# Mutating a nanobody against a CsbD family protein

The target was a CsbD family protein from Chloroflexota.

Target sequence: MADHSLRDRIQGDWKQLSGSVHHEWSKLTRDDVGQIKGNVEILAGKIQERYSVTEAEASKQIEQWISTFQAYKAKQTNSDPSSES

Starting nanobody, numbered sequentially along the chain: QVQLVESGGGLVQPGGSLRLSCVDSRSLIEGSTSNWYRQAPGKERELVAALTILGNTYYADSVKGRFTISRDNAKNTVYLQMRDLKPEDTAVYYCNLRPIDDRAPDPWGQGTQVTVSS

Predicted structure:
């Protein structure tokens, strides 16, 4: 079963992430990206279809990509002291 | 304030090779798509190569098979290896990072000049 925090992270941060989907997976069309709407299963399905890879490989790519986003966000939060008023 | 510094350009004969470097003082390369652009006099800036977070690459048709983009996260550096250089590759080359989130784009650096002439 896919990690619930992975699904929640993609769905909750989709506006931030959607712009990067096409840069990471350039075979996905603008229509493809628009259909995902933060649903990790739809993203995985589009990757499988456009790249002719297995579900396991698509899921692995998505997990690596989201892990990078989580590490990036954590780094930004720790290095932004202007959050206090 | 400049956060990306390009280097490695120079004058080279046709058929020669150069390796460009782009150093990021912020250590953001690992979480970003890395891009190389170039701009020749009188022409628009064009994307030459890209390296995604997952390691996928893109190349403009004019350079495919001759240029290779790579990165070294430990050195905070992106490279563009250029082989079989041609006069039409003459341009100022710029690097750019696109972080995985939708943050404001970095300002352009000074770039590095590549001149291919016999």

All structures and binding effects described here were predicted by computation, not measured in experiments.

## 1. N56F+P99V+R103N

N56F+P99V+R103N sharply decreased predicted affinity, so the starting design remained the template. Binder Pro99 and Arg103 in CDR3 had met target Tyr72, through packing and a hydrogen bond respectively, while Asn56 in CDR2 had only grazed target Glu24. The mutant could not be placed reliably on the target, leaving the cause unclear.

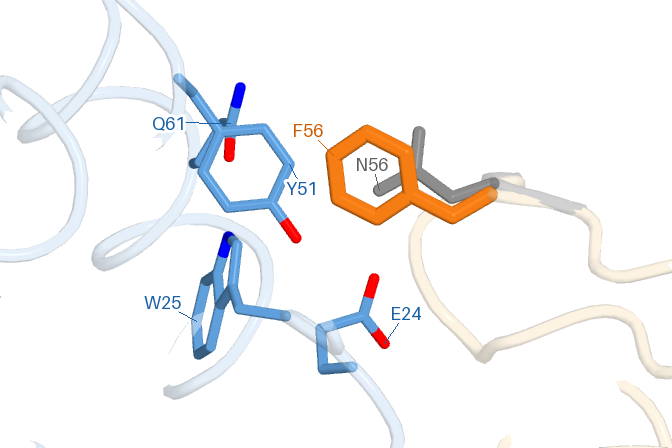
N56F overlaid on the template's pose near target Glu24, Trp25, Tyr51 and Gln61, with the old side chain gray, the new one orange and target residues blue. Throughout, dashed lines are the polar contacts of just the one model drawn; the description keeps to bonds found in a majority of the models.

## 2. I53T

I53T in CDR2 was predicted to be harmful and was dropped. Binder Ile53 had rested against target Thr68 and hydrogen-bonded through its backbone to target Glu24. No dependable pose emerged for the mutant, but the smaller, more polar threonine may have offered too little hydrophobic surface.

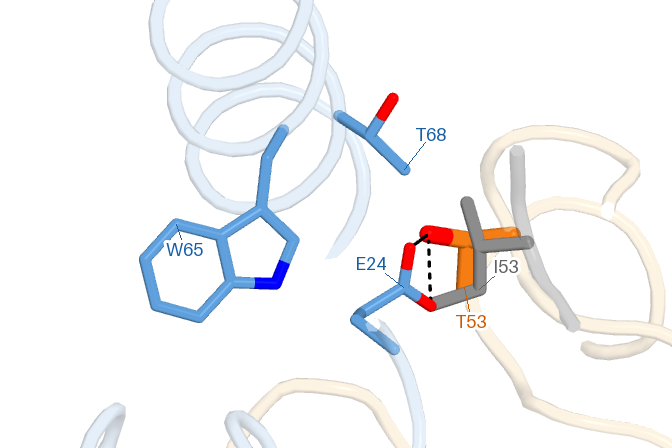
I53T with target Glu24, Trp65 and Thr68.

## 3. G31Y

G31Y in CDR1 greatly increased predicted affinity, and this design became the template. Glycine, lacking a side chain, had scarcely reached target Thr68. Tyrosine lay against target Ala71, Tyr72 and Lys75, where a methyl group, an aromatic ring and the hydrocarbon stem of lysine plausibly suited its broad ring.

Contacts also appeared elsewhere: binder Leu28 met target Lys75, and binder Asp102 packed against target Gln16, with a hydrogen bond between their backbones. One side chain may thus have helped to seat both CDR1 and CDR3.

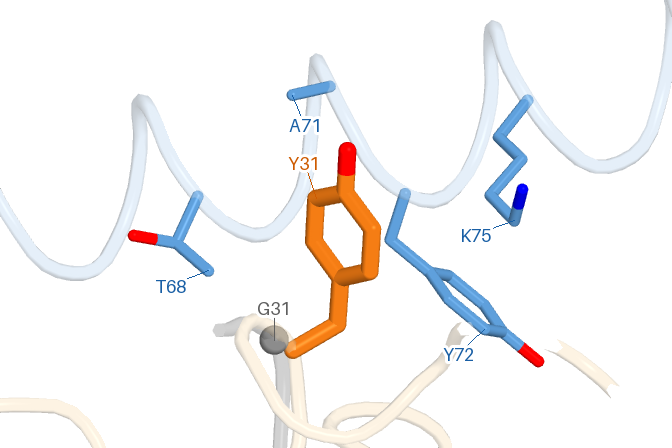
G31Y with target Thr68, Ala71, Tyr72 and Lys75.

## 4. Y31F+I53L+D102P

The calculation disfavored Y31F+I53L+D102P, and the template was kept. Binder Phe31 retained the tyrosine's partners and added target Thr68, while binder Leu53 made the same contacts as isoleucine.

In CDR3, Asp102 had hydrogen-bonded to the backbone of target Gln16, Ser18, Gly19 and Ser20. Proline, which has neither a backbone NH nor a polar side chain, kept only the packing. This was a plausible cost, although the mutations were not separated and other contacts, including binder Leu28 with target Lys75, also vanished.

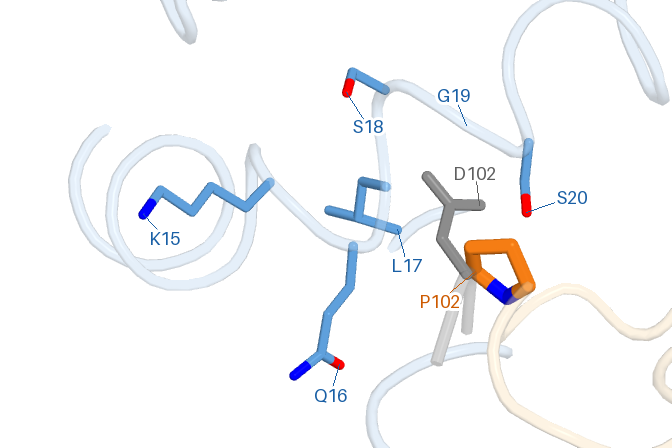
D102P beside the target stretch from Lys15 to Ser20.

## 5. E30D+T52V+I100Y

With E30D+T52V+I100Y, the nanobody was less likely to bind, by the model, and the mutations were discarded. Binder position 30 stayed marginal. In CDR2, valine matched the shape of Thr52 but lacked its hydroxyl, losing the hydrogen bond to target Glu24.

In CDR3, Tyr100 kept the isoleucine's contacts with target Leu17, Trp65, Phe69 and Tyr72, and added Thr68 and hydrogen bonds to the target backbone. Binder Asp102, however, let go of target Gln16, suggesting that the bulkier ring displaced the loop.

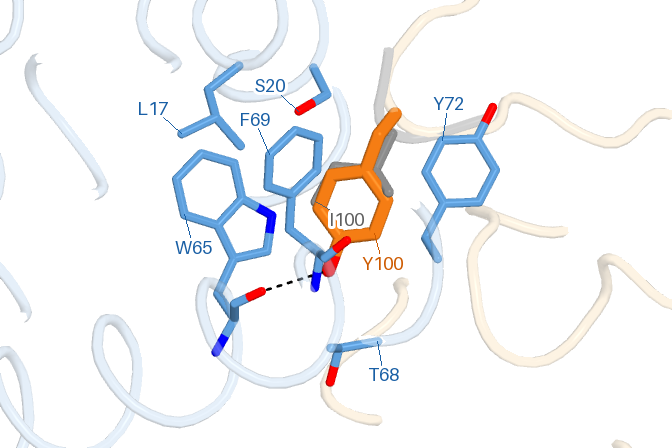
I100Y among target Leu17, Trp65, Thr68, Phe69 and Tyr72.

## 6. R103N

R103N in CDR3 left predicted affinity essentially unchanged and was not adopted. The template's arginine lay against target Gln16, which the shorter asparagine hardly reached, while binder Asp102 gained contact with target Leu17. The long, positive side chain appeared dispensable.

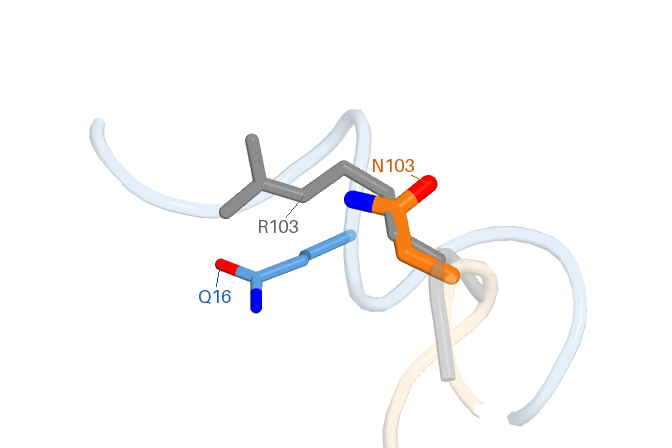
R103N beside target Gln16.

## 7. Y31H+L54I+N56S

Predicted affinity decreased with Y31H+L54I+N56S, so the template stood. Binder His31, smaller than tyrosine, touched target Thr68 but no longer Lys75. In CDR2, Leu54 had nestled among target Glu24, Trp25, Gln61, Gln64 and Trp65; isoleucine, which branches closer to the backbone, lost Trp25. Binder Ser56 made no lasting contact. Poorer packing at 31 or 54 may have outweighed new backbone hydrogen bonds from binder Ser27 and Ile100.

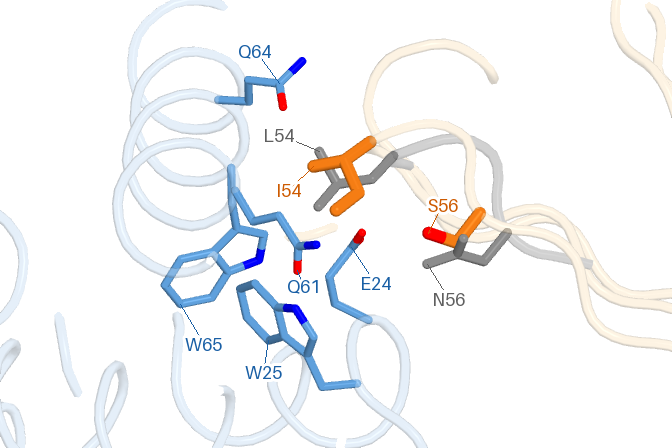
L54I and N56S with target Glu24, Trp25, Gln61, Gln64 and Trp65.

## 8. Y58K+P99V+R103N

Y58K+P99V+R103N was predicted to be helpful, and all three mutations joined G31Y in the template. Binder Pro99 had by now only skimmed target Ser20 and Tyr72, whereas valine packed against the tyrosine. Position 58 in CDR2 had no stable target contact before or after, and binder Asn103 again drew away from target Gln16. Binder Asp102 gained target Leu17, while binder Ile100 lost target Tyr72.

Since R103N alone had been neutral, the nonpolar contact of Val99 was an attractive explanation, but it was not isolated. P99V and R103N had also been part of the strongly disfavored design 1, so context seemed to matter.

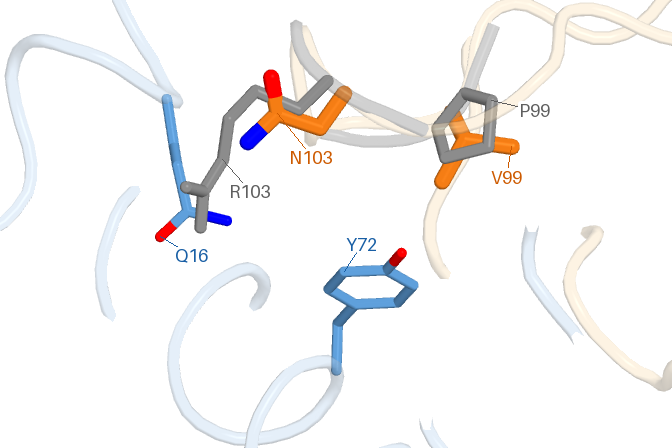
P99V and R103N with target Gln16 and Tyr72.

## 9. R98L+V99P+D102P

R98L+V99P+D102P, all in CDR3, lowered predicted affinity and was set aside. Binder Leu98 lay against target His23, as arginine had. Binder Pro99 traded packing with target Tyr72 for a backbone hydrogen bond to His23, and binder Pro102 again lost the aspartate's hydrogen bonds. Despite new polar contacts elsewhere, two prolines may have forced the loop into a less suitable shape.

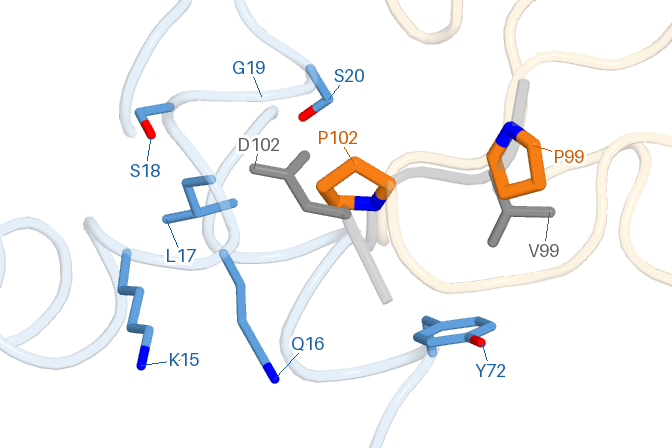
D102P and V99P with target Lys15 through Ser20 and Tyr72.

## 10. N56F

N56F alone was predicted to be harmless but brought no gain, leaving the template as it was. The asparagine's glancing contact with target Glu24 gave way to a ring lying against target Gln61. At least on this template, the mutation did not reproduce the damage predicted in design 1.

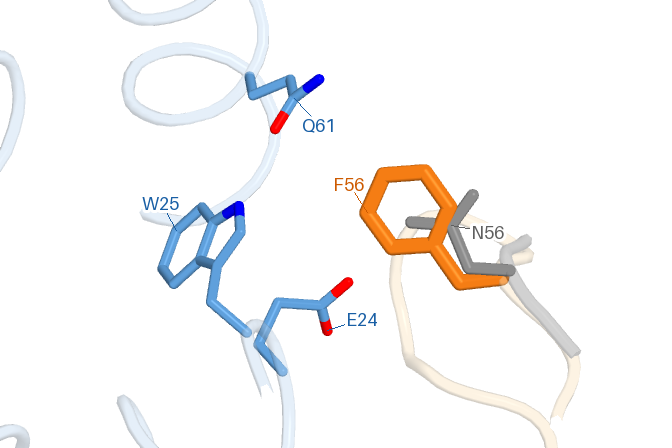
N56F with target Glu24, Trp25 and Gln61.

## 11. T52E+I100H+D102S

T52E+I100H+D102S was strongly disfavored by the calculation and was rejected. Binder Glu52 replaced a hydrogen bond to target Glu24 with a close approach of two negative charges. Binder His100 stayed against target Trp65 and Phe69 but lost Leu17, bringing a polar ring into hydrophobic surroundings. Binder Ser102 held none of the aspartate's contacts, and neighboring Asp101 lost its hydrogen bond to target Gln16. Charge repulsion and a loosened CDR3 could both have contributed.

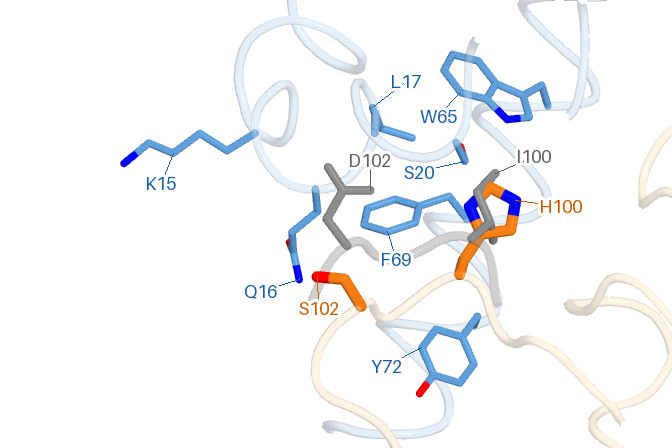
I100H and D102S with target Gln16, Leu17, Ser20, Trp65, Phe69 and Tyr72.

## 12. S34L

S34L in CDR1 made no appreciable difference to predicted affinity and was not retained. Neither serine nor leucine consistently touched the target, so the added hydrophobic surface presumably had no partner there.

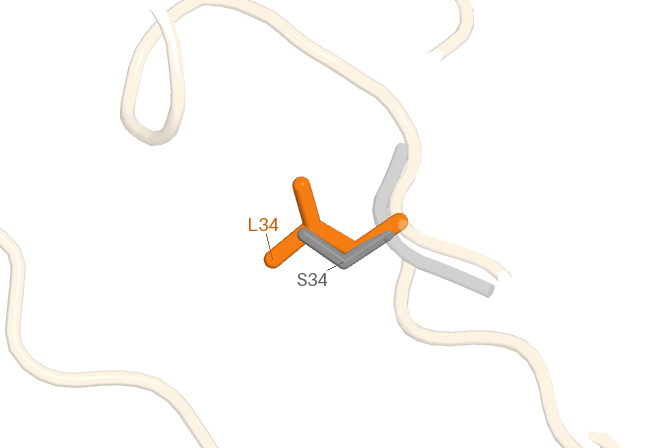
S34L, with no target residue near enough to draw.

## 13. S27E+Y31V+T52A

By the model, S27E+Y31V+T52A made binding less likely, and the template was unchanged. Glu27 in CDR1 hydrogen-bonded to target Lys75, which serine had only brushed, but did so through its backbone. Binder Val31 touched target Thr68 and Tyr72, giving up Ala71 and Lys75, and binder Leu28 lost its packing too. Binder Ala52 could not maintain the hydrogen bond to target Glu24. The missing ring at 31, the missing hydroxyl at 52, or both were probable causes.

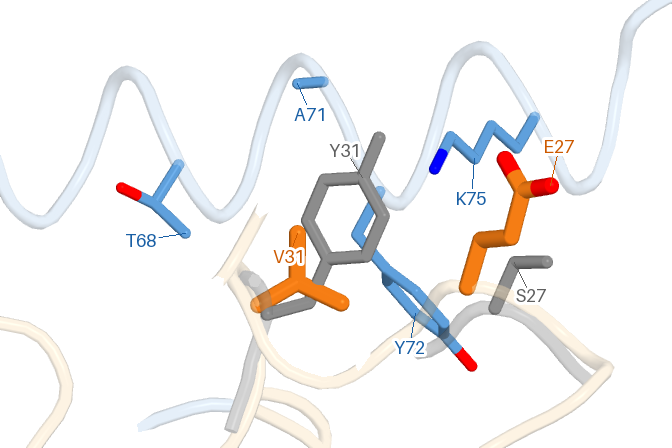
Y31V and S27E with target Thr68, Ala71, Tyr72 and Lys75.

## 14. I53Y

I53Y decreased predicted affinity and was not carried forward. Tyrosine kept the backbone hydrogen bond to target Glu24 but left Thr68 for Ser20, His23, Glu24 and Trp65, also hydrogen-bonding to Ser20. Although further contacts formed elsewhere, binder Leu54 lost target Trp25, and binder Asp102 lost packing with target Leu17 and Gly19. The large ring seemed to win its contacts at the expense of the surrounding fit.

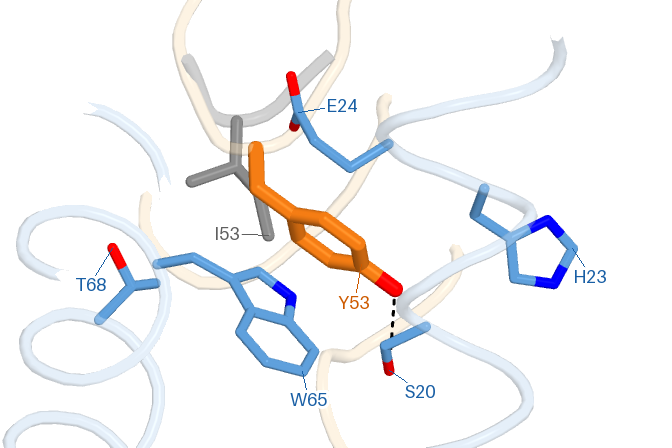
I53Y with target Ser20, His23, Glu24, Trp65 and Thr68.

## 15. L28Y

The calculation was indifferent to L28Y in CDR1, so leucine stayed. Both side chains lay against target Tyr72 and Lys75, and binder Ile100 regained contact with that tyrosine. This patch apparently accepted either aliphatic or aromatic bulk.

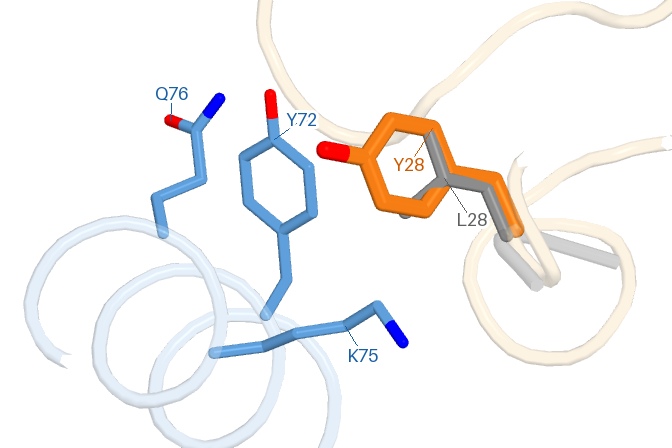
L28Y with target Tyr72, Lys75 and Gln76.

## 16. D102G

D102G left the nanobody about as likely to bind, by the model, and the template kept its aspartate. Glycine gave up the side chain's contacts along target Gln16 to Ser20, yet preserved the hydrogen bond to the Gln16 backbone and bonded to Ser20 through its own backbone. Binder Ile100 exchanged target Leu17 for Ser20, Thr68 and Tyr72. Set beside the proline designs, this suggested that the backbone at 102 mattered more than the charge.

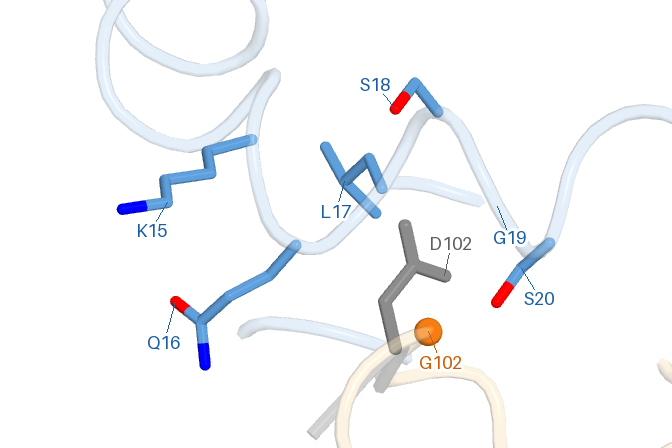
D102G beside target Lys15 through Ser20.

## The resulting design and what the predictions favored

Design 8 was the best overall, carrying G31Y+Y58K+P99V+R103N. Its predicted affinity was far above that of the starting nanobody, and its interface was modelled with moderate confidence.

Final sequence: QVQLVESGGGLVQPGGSLRLSCVDSRSLIEYSTSNWYRQAPGKERELVAALTILGNTKYADSVKGRFTISRDNAKNTVYLQMRDLKPEDTAVYYCNLRVIDDNAPDPWGQGTQVTVSS

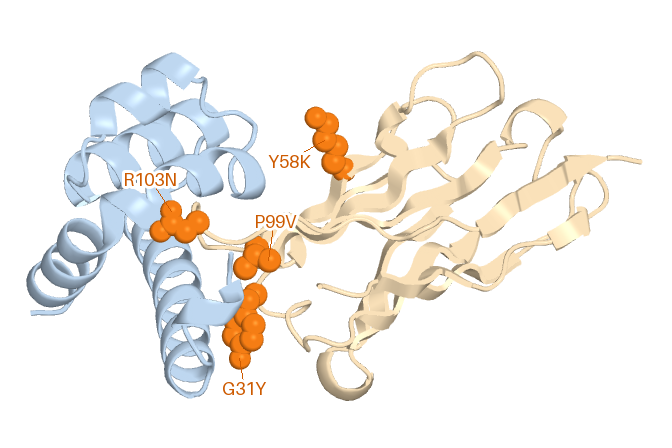
The whole final complex, with the target pale blue, the binder pale orange and the mutated side chains as orange spheres.

In CDR1, the predictions favored a large aromatic residue at 31, with tyrosine covering target Ala71, Tyr72 and Lys75, supported by leucine or tyrosine at binder position 28. In CDR2, they favored hydrogen bonds to target Glu24 from binder Thr52 and the backbones of Ile53 and Leu54, with those two aliphatic side chains supplying the packing. In CDR3, they favored nonpolar Val99 against target Tyr72, binder Ile100 among target Leu17, Trp65 and Phe69, and a backbone at 102 able to bond with target Gln16. Binder Asp101 hydrogen-bonded to target Gln16 and Tyr72 but was never varied.

The calculation disfavored both threonine and tyrosine at binder position 53. Evidence from combined mutations, and therefore less certain, also argued against shrinking residue 31, removing the hydroxyl or adding negative charge at 52, changing the branching at 54, and placing a polar ring at 100 or proline at 102.